The starting design was a nanobody that lay against a helical stretch of a putative NagC-like transcriptional regulator from Gammaproteobacteria. Every structure and binding effect described here was computed, and none was measured.

Target sequence: MQRTGFNNARVRQANKSIFLSHLWREKQLSKSQLSQLTGLSIPAVSNILAELLSEGLIGHSTEHLSKRGVNSGSYQIPSTAPGHCA

Starting nanobody: QVQLVESGGGLVQTGGSLRLSCAASGRTDNIIITGWFRQAPGKEREFVSSIVFLVTPTFYANSVKGRFTISRDNAKNTVYLQMNSLKAEDTAVYYCAALVVVGRPGGVGRLIPYWGQGTQVTVSS

The two are predicted to dock like this:
């Protein structure tokens, strides 16, 4: 187990906030782009994205790749995309 | 819920410096990210810089890296943008924005952006 419970909770919240910052800056990003930007592994990126999706904070747009079968979908903040003014 | 007031804009010569301030008030404990965007006449609003609430990492558009520095004073609920080596292309209205998480226990959350009114920065030769 890691060091302390509040430190683990802080790290988890920090990773979510960092992901949201990247998505707020960019219109949309894939898992691989987020992995490159954050230095986190693809499984770690997937876990953080799953949490953000379950919380309703982001959306997922899946593109079908006809020949490779690779799901390269992208993620975005639906209501706060750049250029949108409330 | 959250109000943002920018200050520190003005007229400055090329090569000069300005420091912008973004003072937040209201329900500021739910802010997760504060950032700066800018909009020049006839152009789309573009990202300049941001700072994440719980961590040190800061982010910059490539066009401002090495010249601009974002920082935060938690005690004052204020975020600063130090702009050095200013160029004519930096002329724009600069907007402070805060991204806030709003949600209910056991339900889904939402991200709400709050925007300031903007402050003009004009860089002349």
């Amino acid at each position: 187990m890691q060091r302390t419970g509040f430190n683990n909770a802080r790290v988890r919240q920090a990773n979510k906030s960092i992901f949201l910052s990247h998505l707020w800056r960019e219109k949309q990003l894939s898992k691989s782009q987020l992995s490159q930007l954050t230095g986190l592994s693809i499984p770690a990126v997937s876990n953080i994205l799953a949490e953000l999706l379950s919380e309703g904070l982001i959306g997922h747009s899946t593109e079908h790749l006809s020949k490779r079968g690779v799901n390269s979908g992208s993620y975005q903040i639906p209501s706060t995309a750049p250029g949108h003014c409330a | 819920q959250v109000q943002l007031v920018e200050s520190g804009g003005g007229l400055v010569q090329t090569g000069g410096s300005l420091r912008l301030s973004c003072a937040a008030s209201g329900r500021t404990d739910n802010i997760i990210i504060t950032g700066w965007f800018r909009q020049a006449p006839g152009k789309e609003r573009e990202f300049v810089s941001s700072i994440v609430f719980l961590v040190t990492p800061t982010f910059y558009a490539n066009s401002v890296k090495g010249r601009f520095t974002i920082s935060r004073d938690n005690a004052k609920n204020t975020v600063y943008l130090q702009m050095n080596s200013l160029k004519a292309e930096d002329t724009a209205v600069y907007y402070c924005a805060a991204l806030v998480v709003v949600g209910r226990p056991g339900g889904v959350g939402r991200l709400i952006p709050y925007w300031g009114q903007g402050t003009q920065v004009t860089v002349s030769s």

With each chain numbered sequentially, the nanobody's CDR2 loop covered the target from Gln13 to His22, and CDR1 met target Leu20, Ser21 and Trp24. Binder residues Ile33, Phe37, Ala97 and Leu99 surrounded that tryptophan. In CDR3, Leu111 rested on target Leu20, Leu57 and Ile77, while Gly109 made a backbone hydrogen bond with target Glu55.

Mutating binder Pro113 to Ser was predicted to strengthen binding. This CDR3 proline had leaned on target Thr80, whereas serine hydrogen-bonded to target Trp24, probably supplying a polar partner that the proline ring could not. The variant became the incumbent, the best design so far and the basis for further mutations.

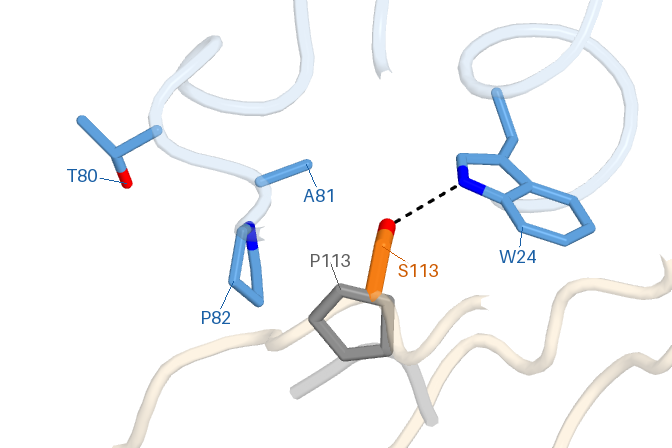
Pro113 to Ser, with the old side chain in gray, the new in orange, and target Trp24, Thr80, Ala81 and Pro82 in blue. The close-ups each come from a single predicted structure, whose polar contacts are dashed; the text follows the consensus of the predictions, so the two can differ.

Ala97 to Ile, in CDR3, was expected to hurt. Both side chains touched target Trp24, but the hydrogen bond from binder Ser113 disappeared, suggesting that the added bulk displaced the indole ring. Alanine was kept.

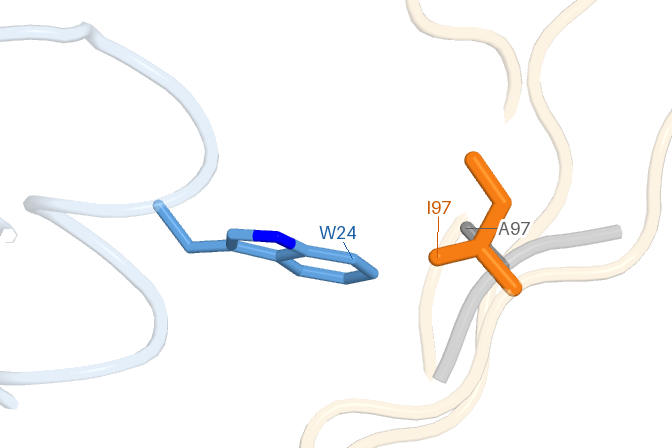
Ala97 to Ile beside target Trp24.

For Val108 to Asn together with Leu111 to Trp, the predicted effect was strongly negative. Binder position 108 remained peripheral, while Trp111 reached target Leu20 and Ile77 but no longer Leu57, and the Ser113 hydrogen bond was lost. A broad ring may have fitted this patch poorly, though neither CDR3 mutation was tested alone. Both were dropped.

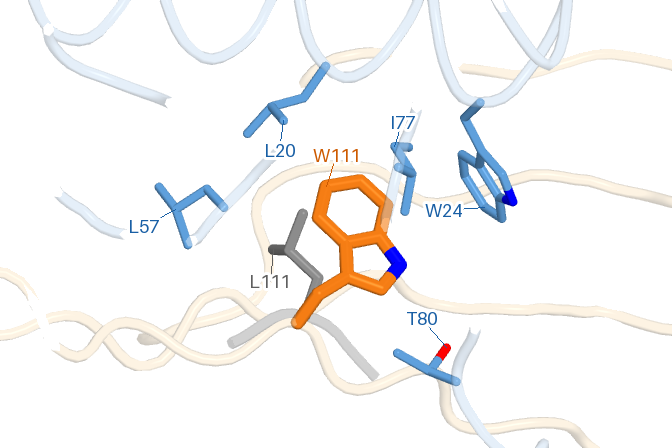
Leu111 to Trp among target Leu20, Trp24, Leu57, Ile77 and Thr80.

Leu99 to Gln was predicted to weaken binding and was discarded. The CDR3 glutamine still lay against target Trp24, but binder Ser113 lost its bond to that residue. Burying an amide in nonpolar surroundings probably carried a cost that leucine avoided.

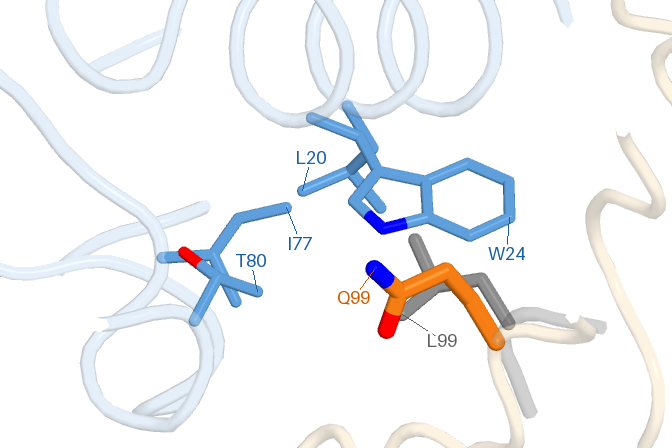
Leu99 to Gln with target Leu20, Trp24, Ile77 and Thr80.

Val101 to Ile left predicted binding about the same, and the incumbent stood. Valine had only grazed target Leu57, and isoleucine made no lasting contact, so this CDR3 position seemed to contribute little.

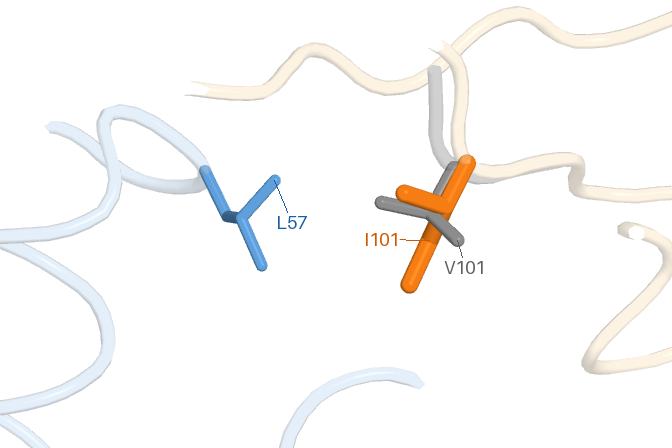
Val101 to Ile near target Leu57.

In CDR2, Phe59 to Tyr was expected neither to help nor to hurt. The ring stayed on target His22 but left target Ser21, which also lost a hydrogen bond from binder Ser50. Those contacts appeared dispensable, but the hydroxyl brought no advantage and was not adopted.

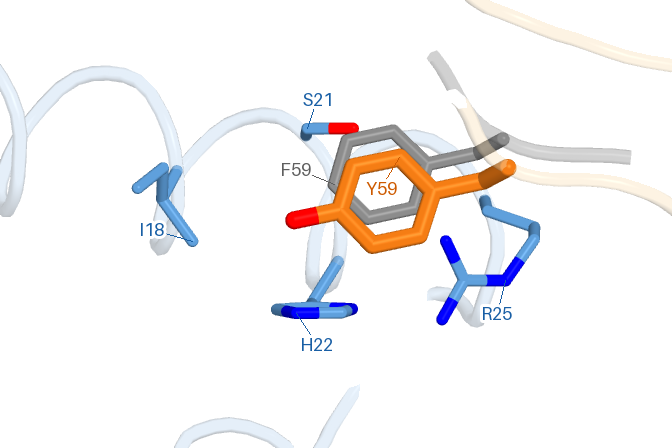
Phe59 to Tyr with target Ile18, Ser21, His22 and Arg25.

The predicted effect of Ile33 to Val, in CDR1, was positive, making this variant the incumbent. Valine kept target Ser21 and Trp24 and gave up Leu20. Binder Ile32 gained contact with target Ser17, while the hydrogen bond from binder Ser50 was lost. The shorter side chain may have let the loop settle more comfortably against the helix.

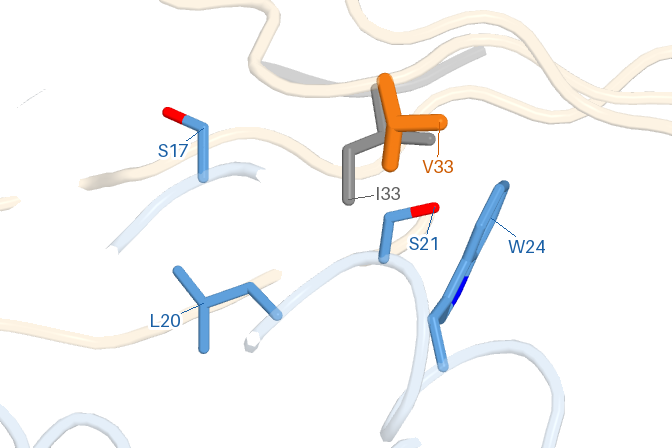
Ile33 to Val with target Ser17, Leu20, Ser21 and Trp24.

Val108 to Arg had a neutral predicted effect and was not retained. In the incumbent, this CDR3 valine rested on target Glu55 and Gly56, whereas arginine only skimmed the target from Leu53 to Gly56, forming no salt bridge with the glutamate. Elsewhere, binder Ile32 regained contact with target Leu20.

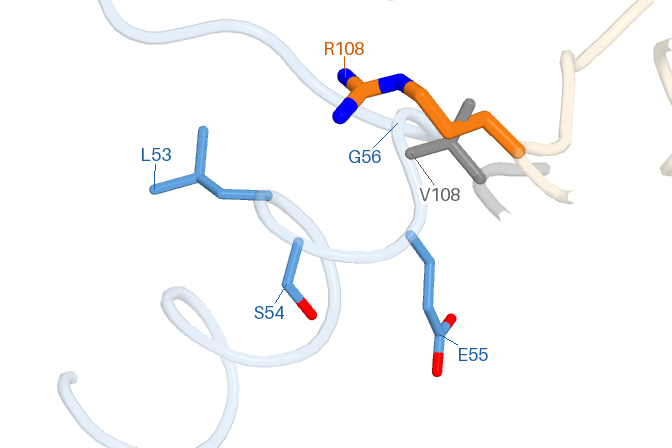
Val108 to Arg alongside target Leu53, Ser54, Glu55 and Gly56.

Tyr114 to Leu, also in CDR3, was predicted to make little difference. Neither residue engaged the target steadily, and although binder Ile32 again reached target Leu20, the incumbent remained.

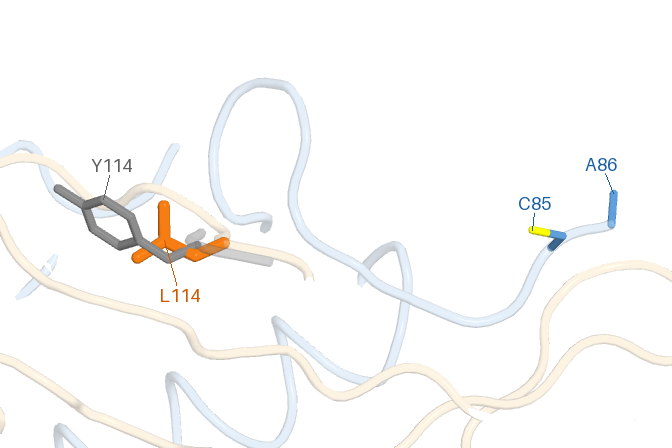
Tyr114 to Leu with target Cys85 and Ala86.

Tyr114 to Val also left predicted binding essentially unchanged and was set aside. Valine likewise found no stable partner. Binder Ile32 picked up target Leu20, and the backbone bond between binder Gly109 and target Glu55 disappeared, changes that were either minor or offsetting.

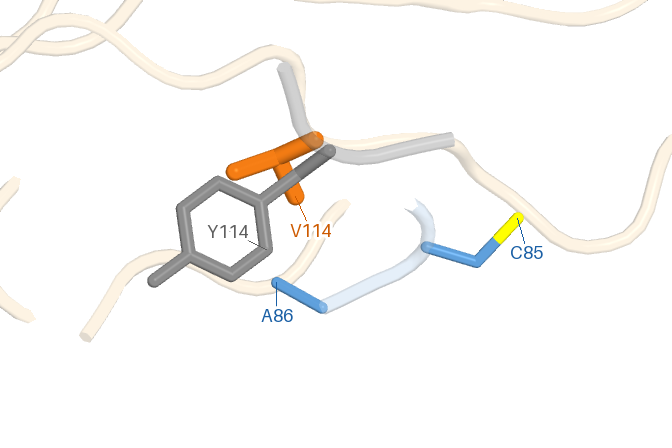
Tyr114 to Val with target Cys85 and Ala86.

Combining Leu99 to Ile with Val101 to Leu was predicted to weaken binding greatly. Leu99 had spanned target Leu20, Trp24 and Ile77, but isoleucine held only Trp24, and the Ser113 hydrogen bond vanished. Leu101 sat more firmly on target Leu57, binder Ser50 bonded again to target Ser21, and binder Tyr114 met target Gly83, while binder Val52 replaced Val55 on target Ile18. These gains apparently could not offset the disturbance around the tryptophan. The pair was rejected, with each mutation's share unresolved.

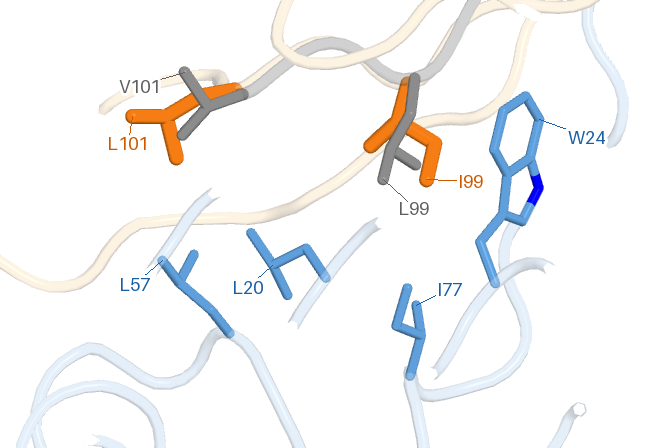
Leu99 to Ile and Val101 to Leu with target Leu20, Trp24, Leu57 and Ile77.

A variant carrying Ala97 to Val and Leu99 to Phe was expected to hurt severely. Both positions still touched target Trp24, and Phe99 kept target Ile77 but lost Leu20. The Ser113 hydrogen bond was again absent. Together the larger side chains probably crowded the tryptophan, and neither was kept.

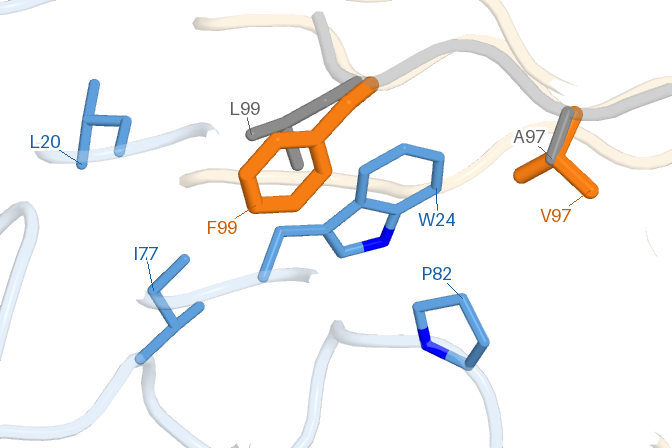
Ala97 to Val and Leu99 to Phe with target Leu20, Trp24, Ile77 and Pro82.

With Phe59 to Trp, the predicted effect was negligible. The incumbent's phenylalanine touched target His22, and tryptophan extended to Ile18 and Arg25 as well. Binder Ile32 and Trp115 also gained target Leu20 and Pro82, respectively. The contacts did not explain why broader coverage brought no benefit, and phenylalanine stayed.

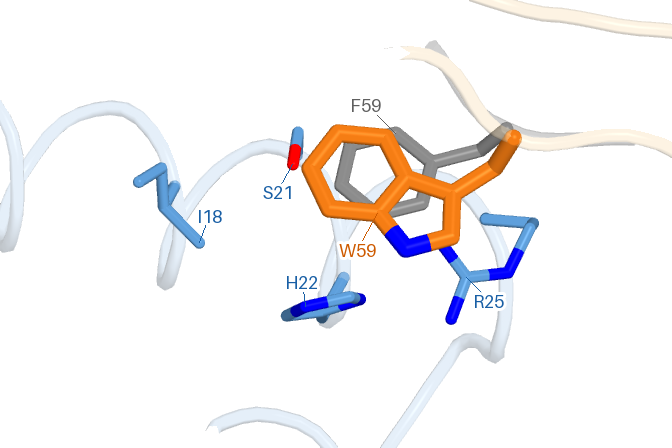
Phe59 to Trp with target Ile18, Ser21, His22 and Arg25.

Arg110 to Met, in CDR3, was expected to leave binding much as it was. Arginine had brushed target Leu57, whereas methionine and binder Ile112 both settled on target Cys85. Nonpolar contact so near the end of the target chain seemed to add little, and the incumbent held.

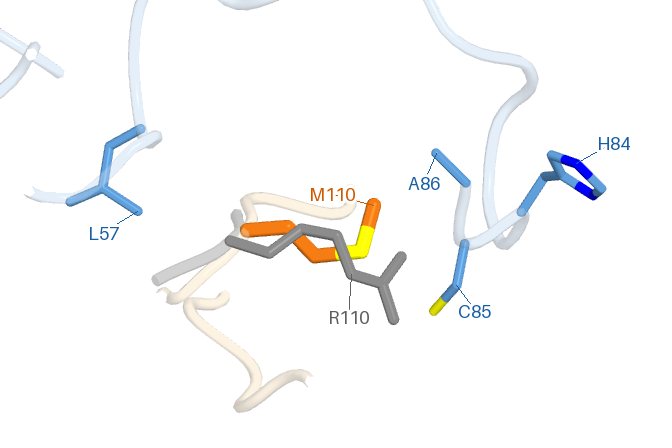
Arg110 to Met with target Leu57, His84, Cys85 and Ala86.

Binder Pro57 to Lys, paired with Ile112 to Val, was predicted to strengthen binding and gave a new incumbent. In CDR2, lysine preserved proline's contact with target Ile18, presumably through its hydrocarbon stem. In CDR3, valine lightly touched target Ala81 and Pro82, where isoleucine had lacked a steady partner. These small shifts did not explain the gain, and neither mutation could be credited alone.

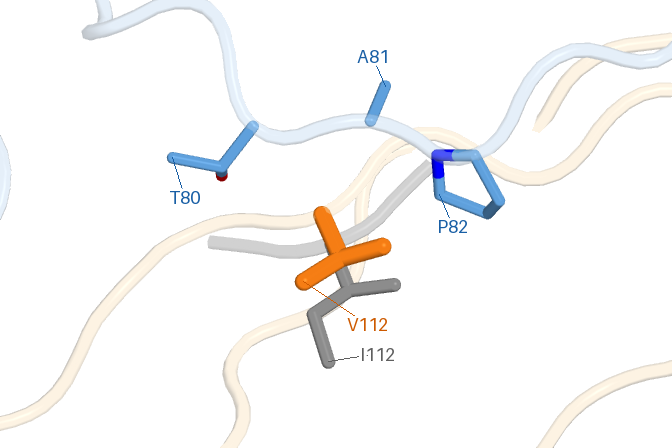
Ile112 to Val near target Thr80, Ala81 and Pro82.

Ile32 to Val, in CDR1, produced no appreciable change in predicted binding and was not adopted. Valine kept target Ser17 and added Leu20, a contact from this position that had accompanied neutral outcomes before. Binder Leu99 meanwhile lost target Ile77.

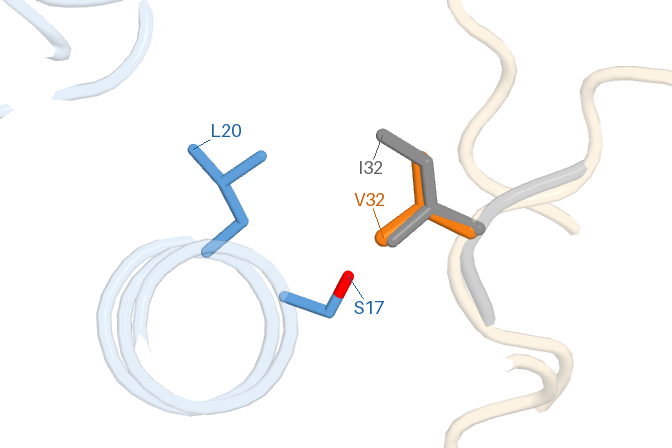
Ile32 to Val beside target Ser17 and Leu20.

The best design overall therefore carried Ile33 to Val, Pro57 to Lys, Ile112 to Val and Pro113 to Ser. It was predicted to bind far better than the starting nanobody, and its interface was modelled with confidence.

Final nanobody: QVQLVESGGGLVQTGGSLRLSCAASGRTDNIIVTGWFRQAPGKEREFVSSIVFLVTKTFYANSVKGRFTISRDNAKNTVYLQMNSLKAEDTAVYYCAALVVVGRPGGVGRLVSYWGQGTQVTVSS

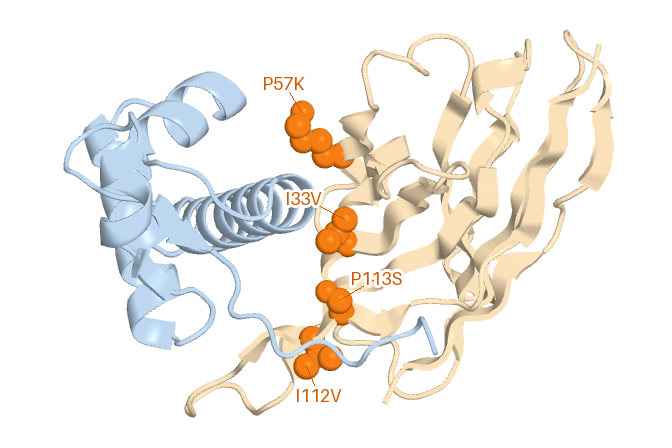
The final complex, with the target in pale blue, the binder in pale orange and the mutated side chains as orange spheres.

The predictions favored a binder fitted closely around target Trp24, with a small Ala97, a compact Val33, a nonpolar Leu99 and a hydrogen-bonding Ser113 beside the unchanged Phe37. Binder leucines 99 and 111 together covered the hydrophobic patch of target Leu20, Leu57 and Ile77. Along the helix, binder Ile32, Val52, Leu54 and Val55 supplied aliphatic contacts, and position 59 accepted any of the aromatic residues tried against target His22. Binder Lys57 and Val112 were favored as a pair, while single mutations at 101, 108, 110 and 114 made little difference. The changes to avoid were extra bulk at binder position 97, a polar amide at 99, and the combinations that replaced Leu99 or Leu111. Every variant predicted to weaken binding had lost the hydrogen bond between binder Ser113 and target Trp24, suggesting that preserving this arrangement mattered more than adding contacts at the rim.